User: What surface of the target, ferrous iron transport protein A from Eubacteriales, does this 92-residue minibinder cover?
Target: MLKLNECAIGGRYVVDSVQVDEGITRRLEALGVNEGTPVNILNKKGSGSVIIKVRGTRLALGKRLSDGITVREEHGV
Starting binder: GEEVLYEILLELEDNDVDYKDEKALKKVVKKFLKDNDMTLVSFKKKKDKKFKDKGELEYYIILEEDGNLVKVKMKITPSSDGSAIMEATYLN

Backbone model:
């Protein structure tokens, strides 16, 4: 289990959980970000904010939001 | 180029700006652009009296890089904890 802000820049991951307020959850879902969604990490800062790419769209997520999203590495066996 | 859009978004988060405070946002963006050899030409909040308060903020930015004007739309969805989802796109 990794928080979104713990991921490596350039890495590809799959969303495992989204634990943020309901309004943000709905917005993320409208942008295609939910459990099972593959995401790429484009950039991040040590403060915890992250730029991701999902379904061709680039999003910036602040530290508190990136702390509330967990991912796993994109791979099965 | 496109990297500057991402860096602007990250810079806003690092400065803990109130996303509803257009003046504060403009100040951070202006300083960031100047520090990266660019110039802020215009920074405006979208005026939409009929559709206000949808929980989403839109700002239109015109900047100059190497004599070229670049137009950007910045969309911000603030969260209750002071953070945000932010999205920036080029306009032609």
């Amino acid at each position: 289990m990794l928080k979104l802000n713990e991921c490596a820049i350039g890495g590809r991951y799959v969303v495992d959980s989204v634990q943020v307020d309901e309004g943000i959850t709905r917005r993320l879902e409208a942008l295609g970000v939910n459990e099972g969604t593959p995401v790429n990490i484009l950039n991040k800062k040590g403060s915890g904010s992250v730029i991701i790419k999902v379904r061709g769209t680039r999003l910036a997520l602040g530290k508190r939001l990136s702390d509330g999203i967990t991912v796993r590495e994109e791979h099965g066996v | 180029g496109e990297e500057v859009l991402y860096e602007i978004l990250l810079e806003l988060e690092d400065n803990d700006v109130d996303y509803k405070d257009e003046k504060a946002l403009k100040k951070v963006v202006k300083k960031f652009l100047k520090d990266n050899d660019m110039t802020l030409v215009s920074f405006k909040k979208k005026k939409d009296k009929k559709f206000k308060d949808k929980g989403e903020l839109e700002y239109y930015i015109i900047l100059e890089e190497d004599g070229n004007l670049v137009k950007v739309k910045m969309k911000i969805t603030p969260s209750s904890d002071g953070s945000a989802i932010m999205e920036a796109t080029y306009l032609n």

Reply: Its first helix lies across the target's strands around Ile51 and Ala60. Its fourth strand pairs with the target's backbone at Ala60 and Gly62, beside a target helix bearing Ile24 and Arg27. All structures and binding effects here are computed, with no experimental measurement behind them.

User: What do the binder swaps E2Y and D81M do to affinity? Glu2 forms a salt bridge with target Arg58, and loop residue Asp81 touches target Arg64.

Reply: They raise predicted affinity, making this mutant the incumbent, the best design so far. Tyr2 has no lasting contact, but binder Glu3 takes over the bridge. Met81 reaches target Val20 and Asp21 too, possibly burying more surface.

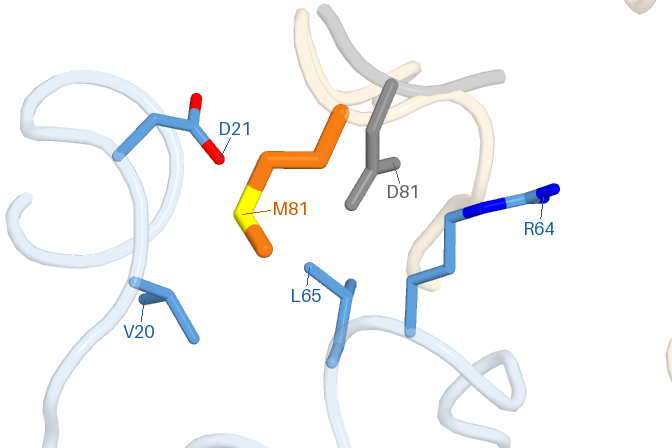
D81M near target Val20, Asp21 and Arg64, with old side chains gray, new ones orange and target residues blue. Only one of the repeated predictions is pictured each time, with dashes for its possible hydrogen bonds; only those that persist from model to model count as bonds in the text.

User: Do K54L, M81D and M86G make a better or worse binder? Lys54 has no steady contact, Met81 lies against target Val20, Asp21 and Arg64, and Met86 pairs with target Ala60.

Reply: A worse one, as modelled. Gly86 keeps the backbone pairing and Leu54 stays unengaged. Asp81 retains only Arg64, so reduced packing may contribute.

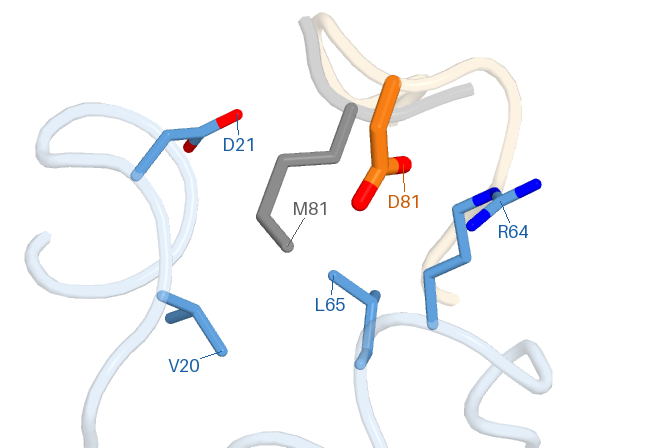
M81D beside target Val20, Asp21 and Arg64.

User: Is the A84W, M86V mutant worse than the incumbent? These strand residues hydrogen-bond to the target's backbone at Gly62 and Ala60.

Reply: Yes, it is predicted to be worse. Both bonds survive, but binder Leu9 loses target Leu61. The new shapes may nudge the helix aside.

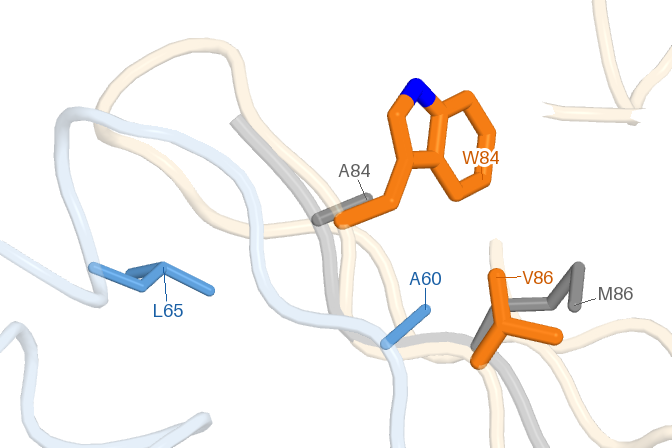
A84W and M86V with target Ala60 and Leu65.

User: Do M81D and E87I disrupt association? Met81 covers target Val20, Asp21 and Arg64, while Glu87 bridges to target Arg27 and touches Leu59.

Reply: Yes, predicted association weakens. Ile87 meets target Leu31 and Leu59, which perhaps cannot offset the lost bridge and Asp81's smaller footprint.

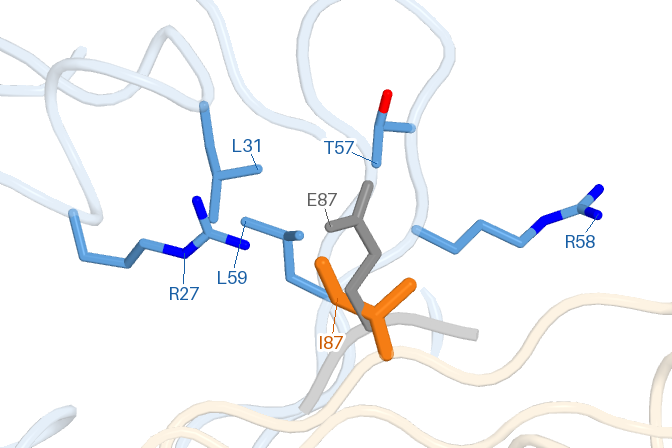
E87I near target Arg27, Leu31 and Leu59.

User: How do L9N, A84K and E87M affect affinity? Leu9 rests on target Ala60 and Leu61, Ala84 pairs with Gly62, and Glu87 contacts Arg27 and Leu59.

Reply: Predicted affinity falls sharply, and no reliable bound arrangement emerges. Putting polar asparagine and charged lysine against a largely nonpolar patch is a plausible cause.

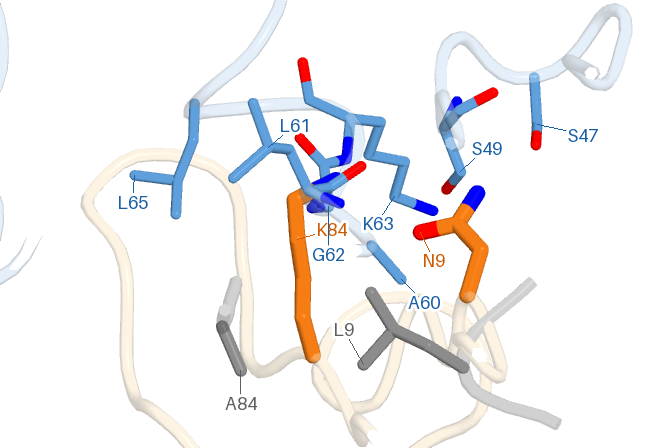
L9N and A84K overlaid on the incumbent's pose, near target Ala60, Leu61 and Gly62.

User: Better or worse with Y6R, E13K and S79N? Tyr6 contacts target Ile51, Arg58 and Leu59; Glu13, Gly62 and Lys63; Ser79, Asp21, Ile24 and Leu65.

Reply: Far worse in the prediction, with no trustworthy placement. The new positive charges could repel target Arg58 and Lys63.

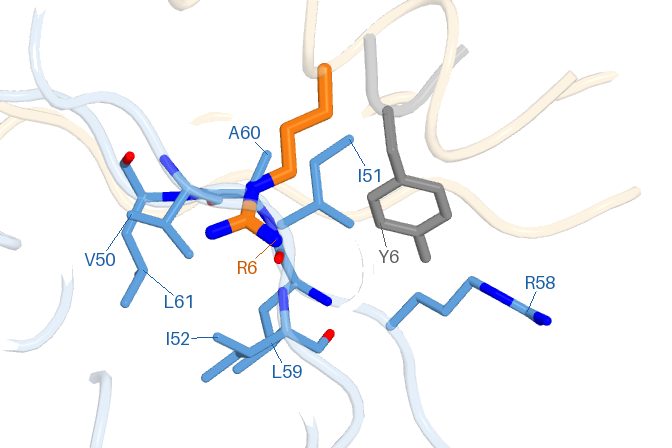
Y6R overlaid on the incumbent's pose, near target Ile51, Arg58 and Leu59.

User: Does L9F with M86G fall behind the incumbent? Leu9 touches target Ala60 and Leu61, and Met86 pairs with Ala60.

Reply: No, computed binding is comparable, so the incumbent stays. Phe9 still covers Ala60 and Gly86 still pairs with it, though opposing effects could be cancelling.

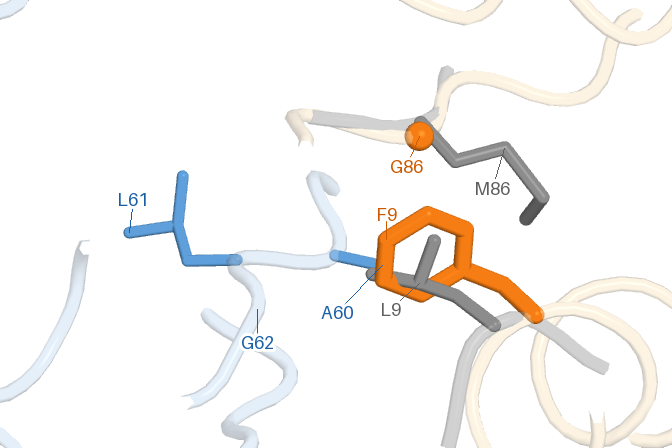
L9F and M86G beside target Ala60 and Leu61.

User: Do K54L and M81D alone disturb association? Lys54 is unengaged, and Met81 touches target Val20, Asp21 and Arg64.

Reply: Yes, the modelled association is weaker. Leu54 finds no partner, while Asp81 keeps Arg64 but gives up the other two. This pair therefore loses even without M86G.

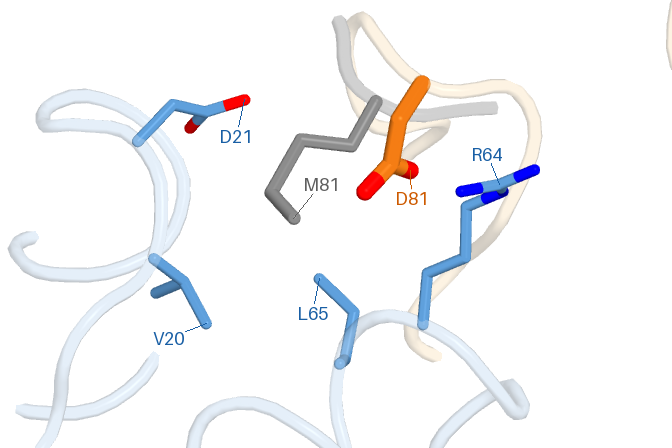
M81D with target Val20, Asp21 and Arg64.

User: What happens to affinity with Y6D and A84Y? Tyr6 lies on target Ile51, Arg58 and Leu59, and Ala84 pairs with Gly62.

Reply: It is predicted to drop steeply. Asp6 bridges to Arg58 but loses the ring's packing, and Tyr84 only grazes the target, its backbone bond gone. A new charge pair apparently cannot replace that fit.

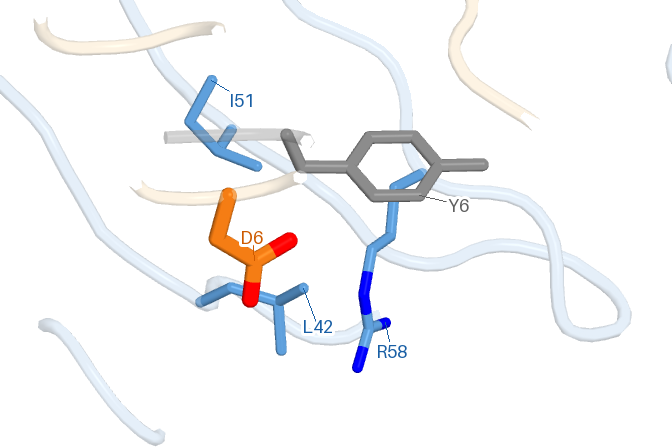
Y6D near target Ile51 and Arg58, with the old binder overlaid on the new pose.

User: Is the binder better or worse with L9F, P78F and M81D? Leu9 touches target Ala60 and Leu61, Pro78 brushes Ile24, and Met81 contacts Val20, Asp21 and Arg64.

Reply: Better, as computed, and it becomes the incumbent. Phe9 covers Ala60 and Gly62, Asp81 hydrogen-bonds to Asp21 and Arg64, and binder Leu10 gains target Asn43 and Lys44. Phe78 still only brushes Ile24. The helix may sit more snugly, but no single swap can be credited.

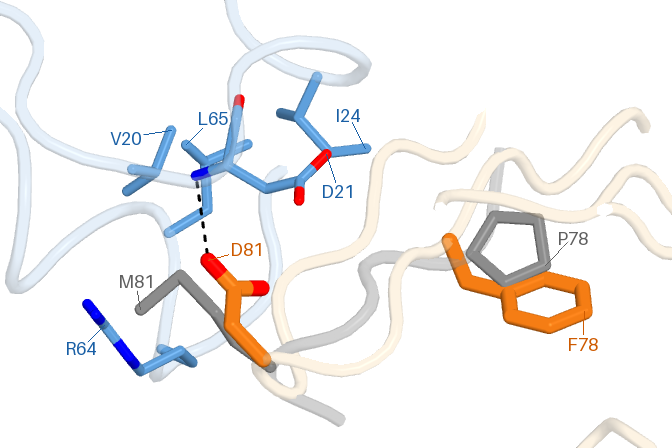
M81D and P78F near target Asp21, Ile24 and Arg64.

User: Is the V28A, M86P mutant worse than this incumbent? Val28 lies off the interface, while Met86 pairs with and rests on target Ala60.

Reply: Yes, predicted binding is worse. Ala28 remains unengaged, and Pro86 hardly meets Ala60. Proline lacks a backbone NH, which probably explains the lost pairing.

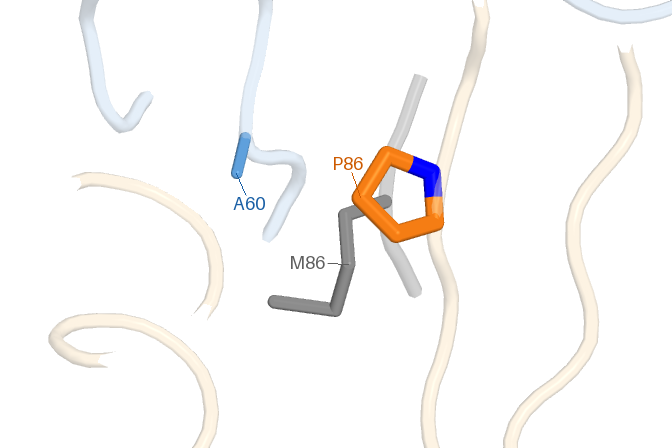
M86P opposite target Ala60.

User: Do L10E, D53N and D81S disrupt association? Leu10 nestles among target Asn43 to Lys45 and Ser49 to Ile51. Asp53 is unengaged, and Asp81 bonds to target Asp21 and Arg64.

Reply: Yes, in the model. Glu10 keeps only Lys45, with a salt bridge, Ser81 keeps only Asp21, and Asn53 adds nothing. Losing leucine's broad packing is a likely cost.

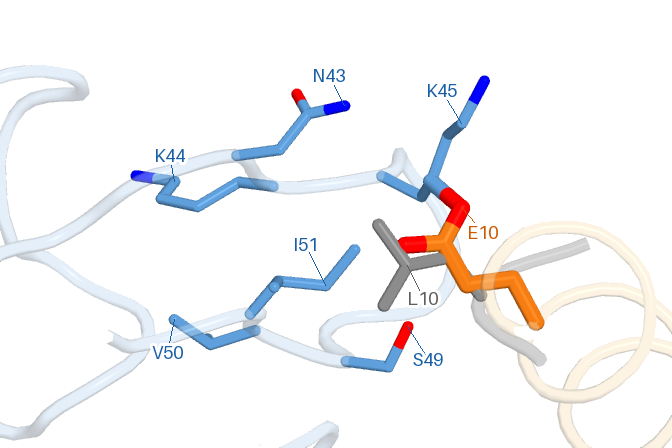
L10E among target Asn43, Lys45 and Ile51.

User: What do E11D and E13M do to affinity? Glu11 bridges to target Lys45, and Glu13 touches Ser49 and Gly62 and hydrogen-bonds to Lys63.

Reply: They reduce predicted affinity. Asp11 keeps the bridge and Met13 the packing, but the Lys63 bonds vanish, suggesting that position 13 benefits from a polar tip.

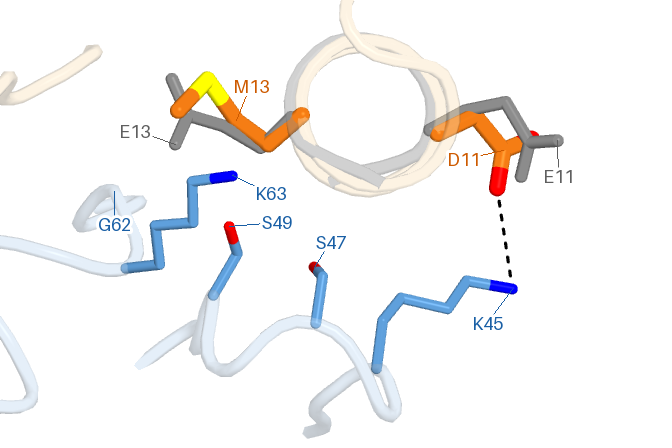
E13M and E11D near target Lys45, Ser49 and Lys63.

User: Do K54L and I85Y give a better or worse binder? Lys54 skims target Gly23, and Ile85 sits among Ile24, Arg27, Leu28, Leu61 and Leu65.

Reply: A better one by prediction, and the new incumbent. Tyr85 adds target Leu31, and Leu54 now lies on Gly23, Ile24 and Arg27. Binder Glu56 replaces Glu87 in bridging to Arg27. Fuller coverage of the target helix probably helps, though the swaps aren't separated.

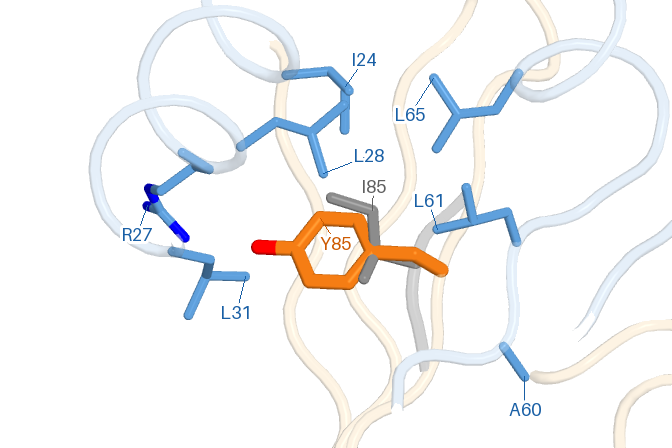
I85Y among target Ile24, Arg27, Leu28 and Leu31.

User: Is the L25I, N68K, M86G mutant worse than the incumbent? Of the old residues, only Met86 contacts the target, at Ala60.

Reply: Yes, its computed binding is worse. Ile25 and Lys68 stay off the interface, while Gly86 keeps the pairing but loses the packing. Glycine may also loosen the strand.

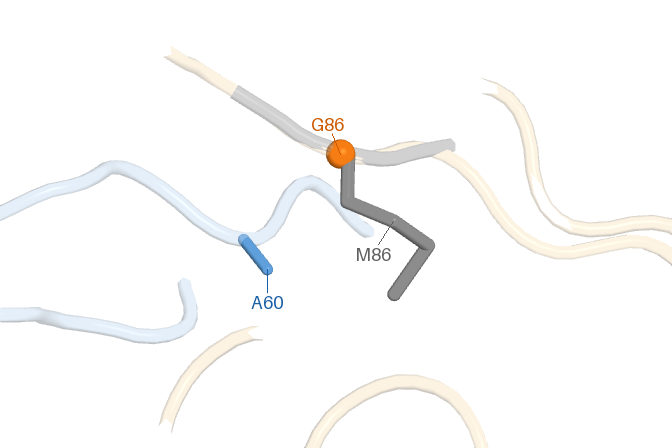
M86G beside target Ala60.

User: Do V28A, M86G and E87I disturb association? Val28 is unengaged, Met86 holds target Ala60, and Glu87 touches Leu31 and Leu59.

Reply: Yes, association is expected to weaken. Gly86 offers only its backbone and Ile87 touches only Leu59, so thinner packing may be responsible.

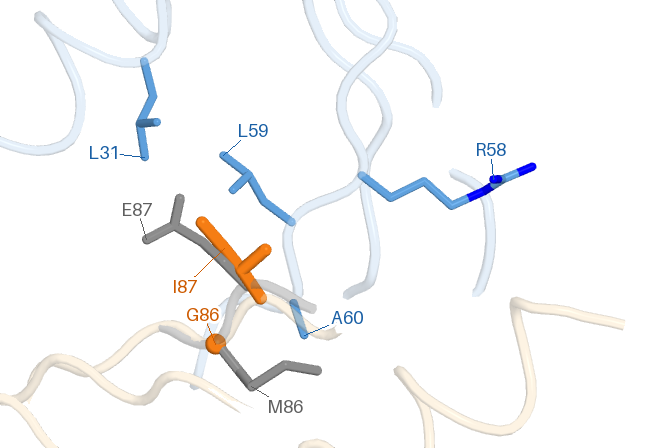
E87I and M86G near target Leu31, Leu59 and Ala60.

User: And affinity with just M86G and E87I, replacing those same contacts to target Ala60, Leu31 and Leu59?

Reply: Predicted affinity falls here too, so the loss doesn't require V28A. Ile87 keeps both leucines, while Gly86 loses the packing on Ala60. That may matter, although M86G was tolerated earlier alongside L9F.

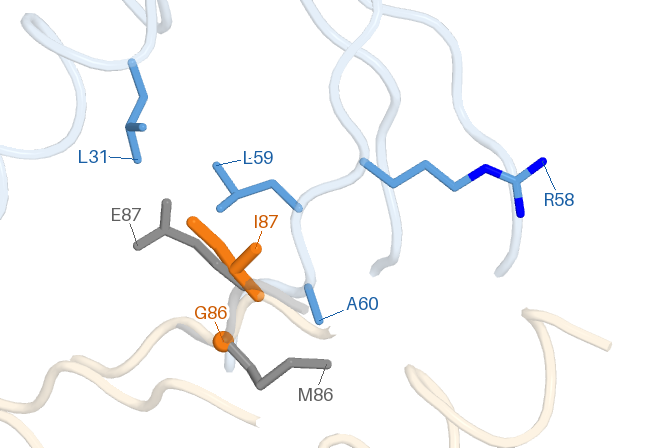
E87I and M86G with target Leu31, Arg58, Leu59 and Ala60.

User: Better or worse with L10K and D16Y? Leu10 fills the patch between target Asn43 and Ile51, and loop residue Asp16 bridges to Lys63.

Reply: Much worse, as modelled. Lys10 touches only Lys45 and Ser49, and Tyr16 loses the bridge. Adding positive charge and removing negative charge probably suits these target lysines poorly.

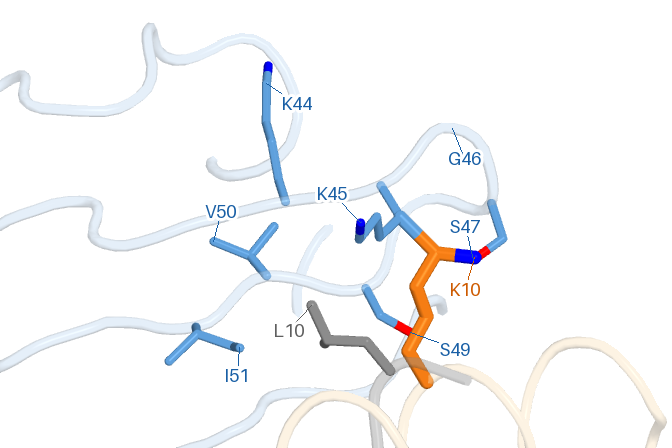
L10K near target Lys44, Lys45 and Ser49.

User: Does F9L with F78K bind worse than the incumbent? Phe9 spans target Ala60 to Gly62, and Phe78 grazes Ile24.

Reply: Yes, worse in the prediction. Leu9 reaches only Ala60, so lost coverage may contribute. Lys78 still grazes Ile24, leaving its role unexplained by contacts.

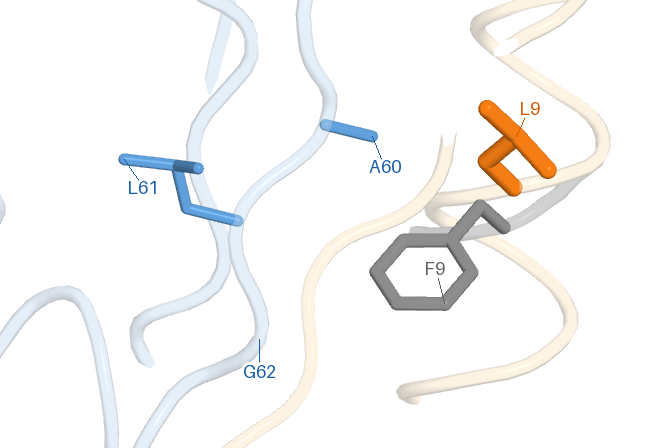
F9L beside target Ala60, Leu61 and Gly62.

User: Which design comes out best, and what does this target want?

Reply: The best carries E2Y, L9F, K54L, P78F and I85Y, with position 81 back to aspartate. It is predicted to bind far better than the start, with a confidently modelled interface.
Final binder: GYEVLYEIFLELEDNDVDYKDEKALKKVVKKFLKDNDMTLVSFKKKKDKKFKDLGELEYYIILEEDGNLVKVKMKITFSSDGSAYMEATYLN

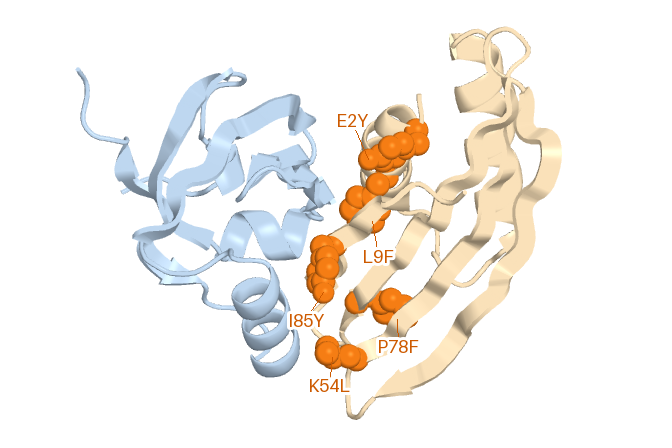
The final complex, target pale blue and binder pale orange, with side chains that differ from the start as orange spheres.

The predictions favor large, uncharged side chains on the binder's first helix: Tyr6 on target Ile51 and Arg58, Phe9 on Ala60 to Gly62, and Leu10 between Asn43 and Ile51. Around them, the binder's acidic Glu11, Glu13 and Asp16 meet target Lys45 and Lys63.

On the pairing strand, they favor small Ala84 and a full side chain at Met86, with both backbone bonds intact. Binder Tyr85 and Leu54 cover the target helix around Ile24, with Glu56 countering target Arg27. Binder position 81 depends on context.

Since swaps always come in groups, the warnings are inferences. The predictions argue against charges at binder positions 6 and 10, a small polar residue at 9, loss of the acids at 13 and 16, bulk at 84, and proline or, usually, glycine at 86.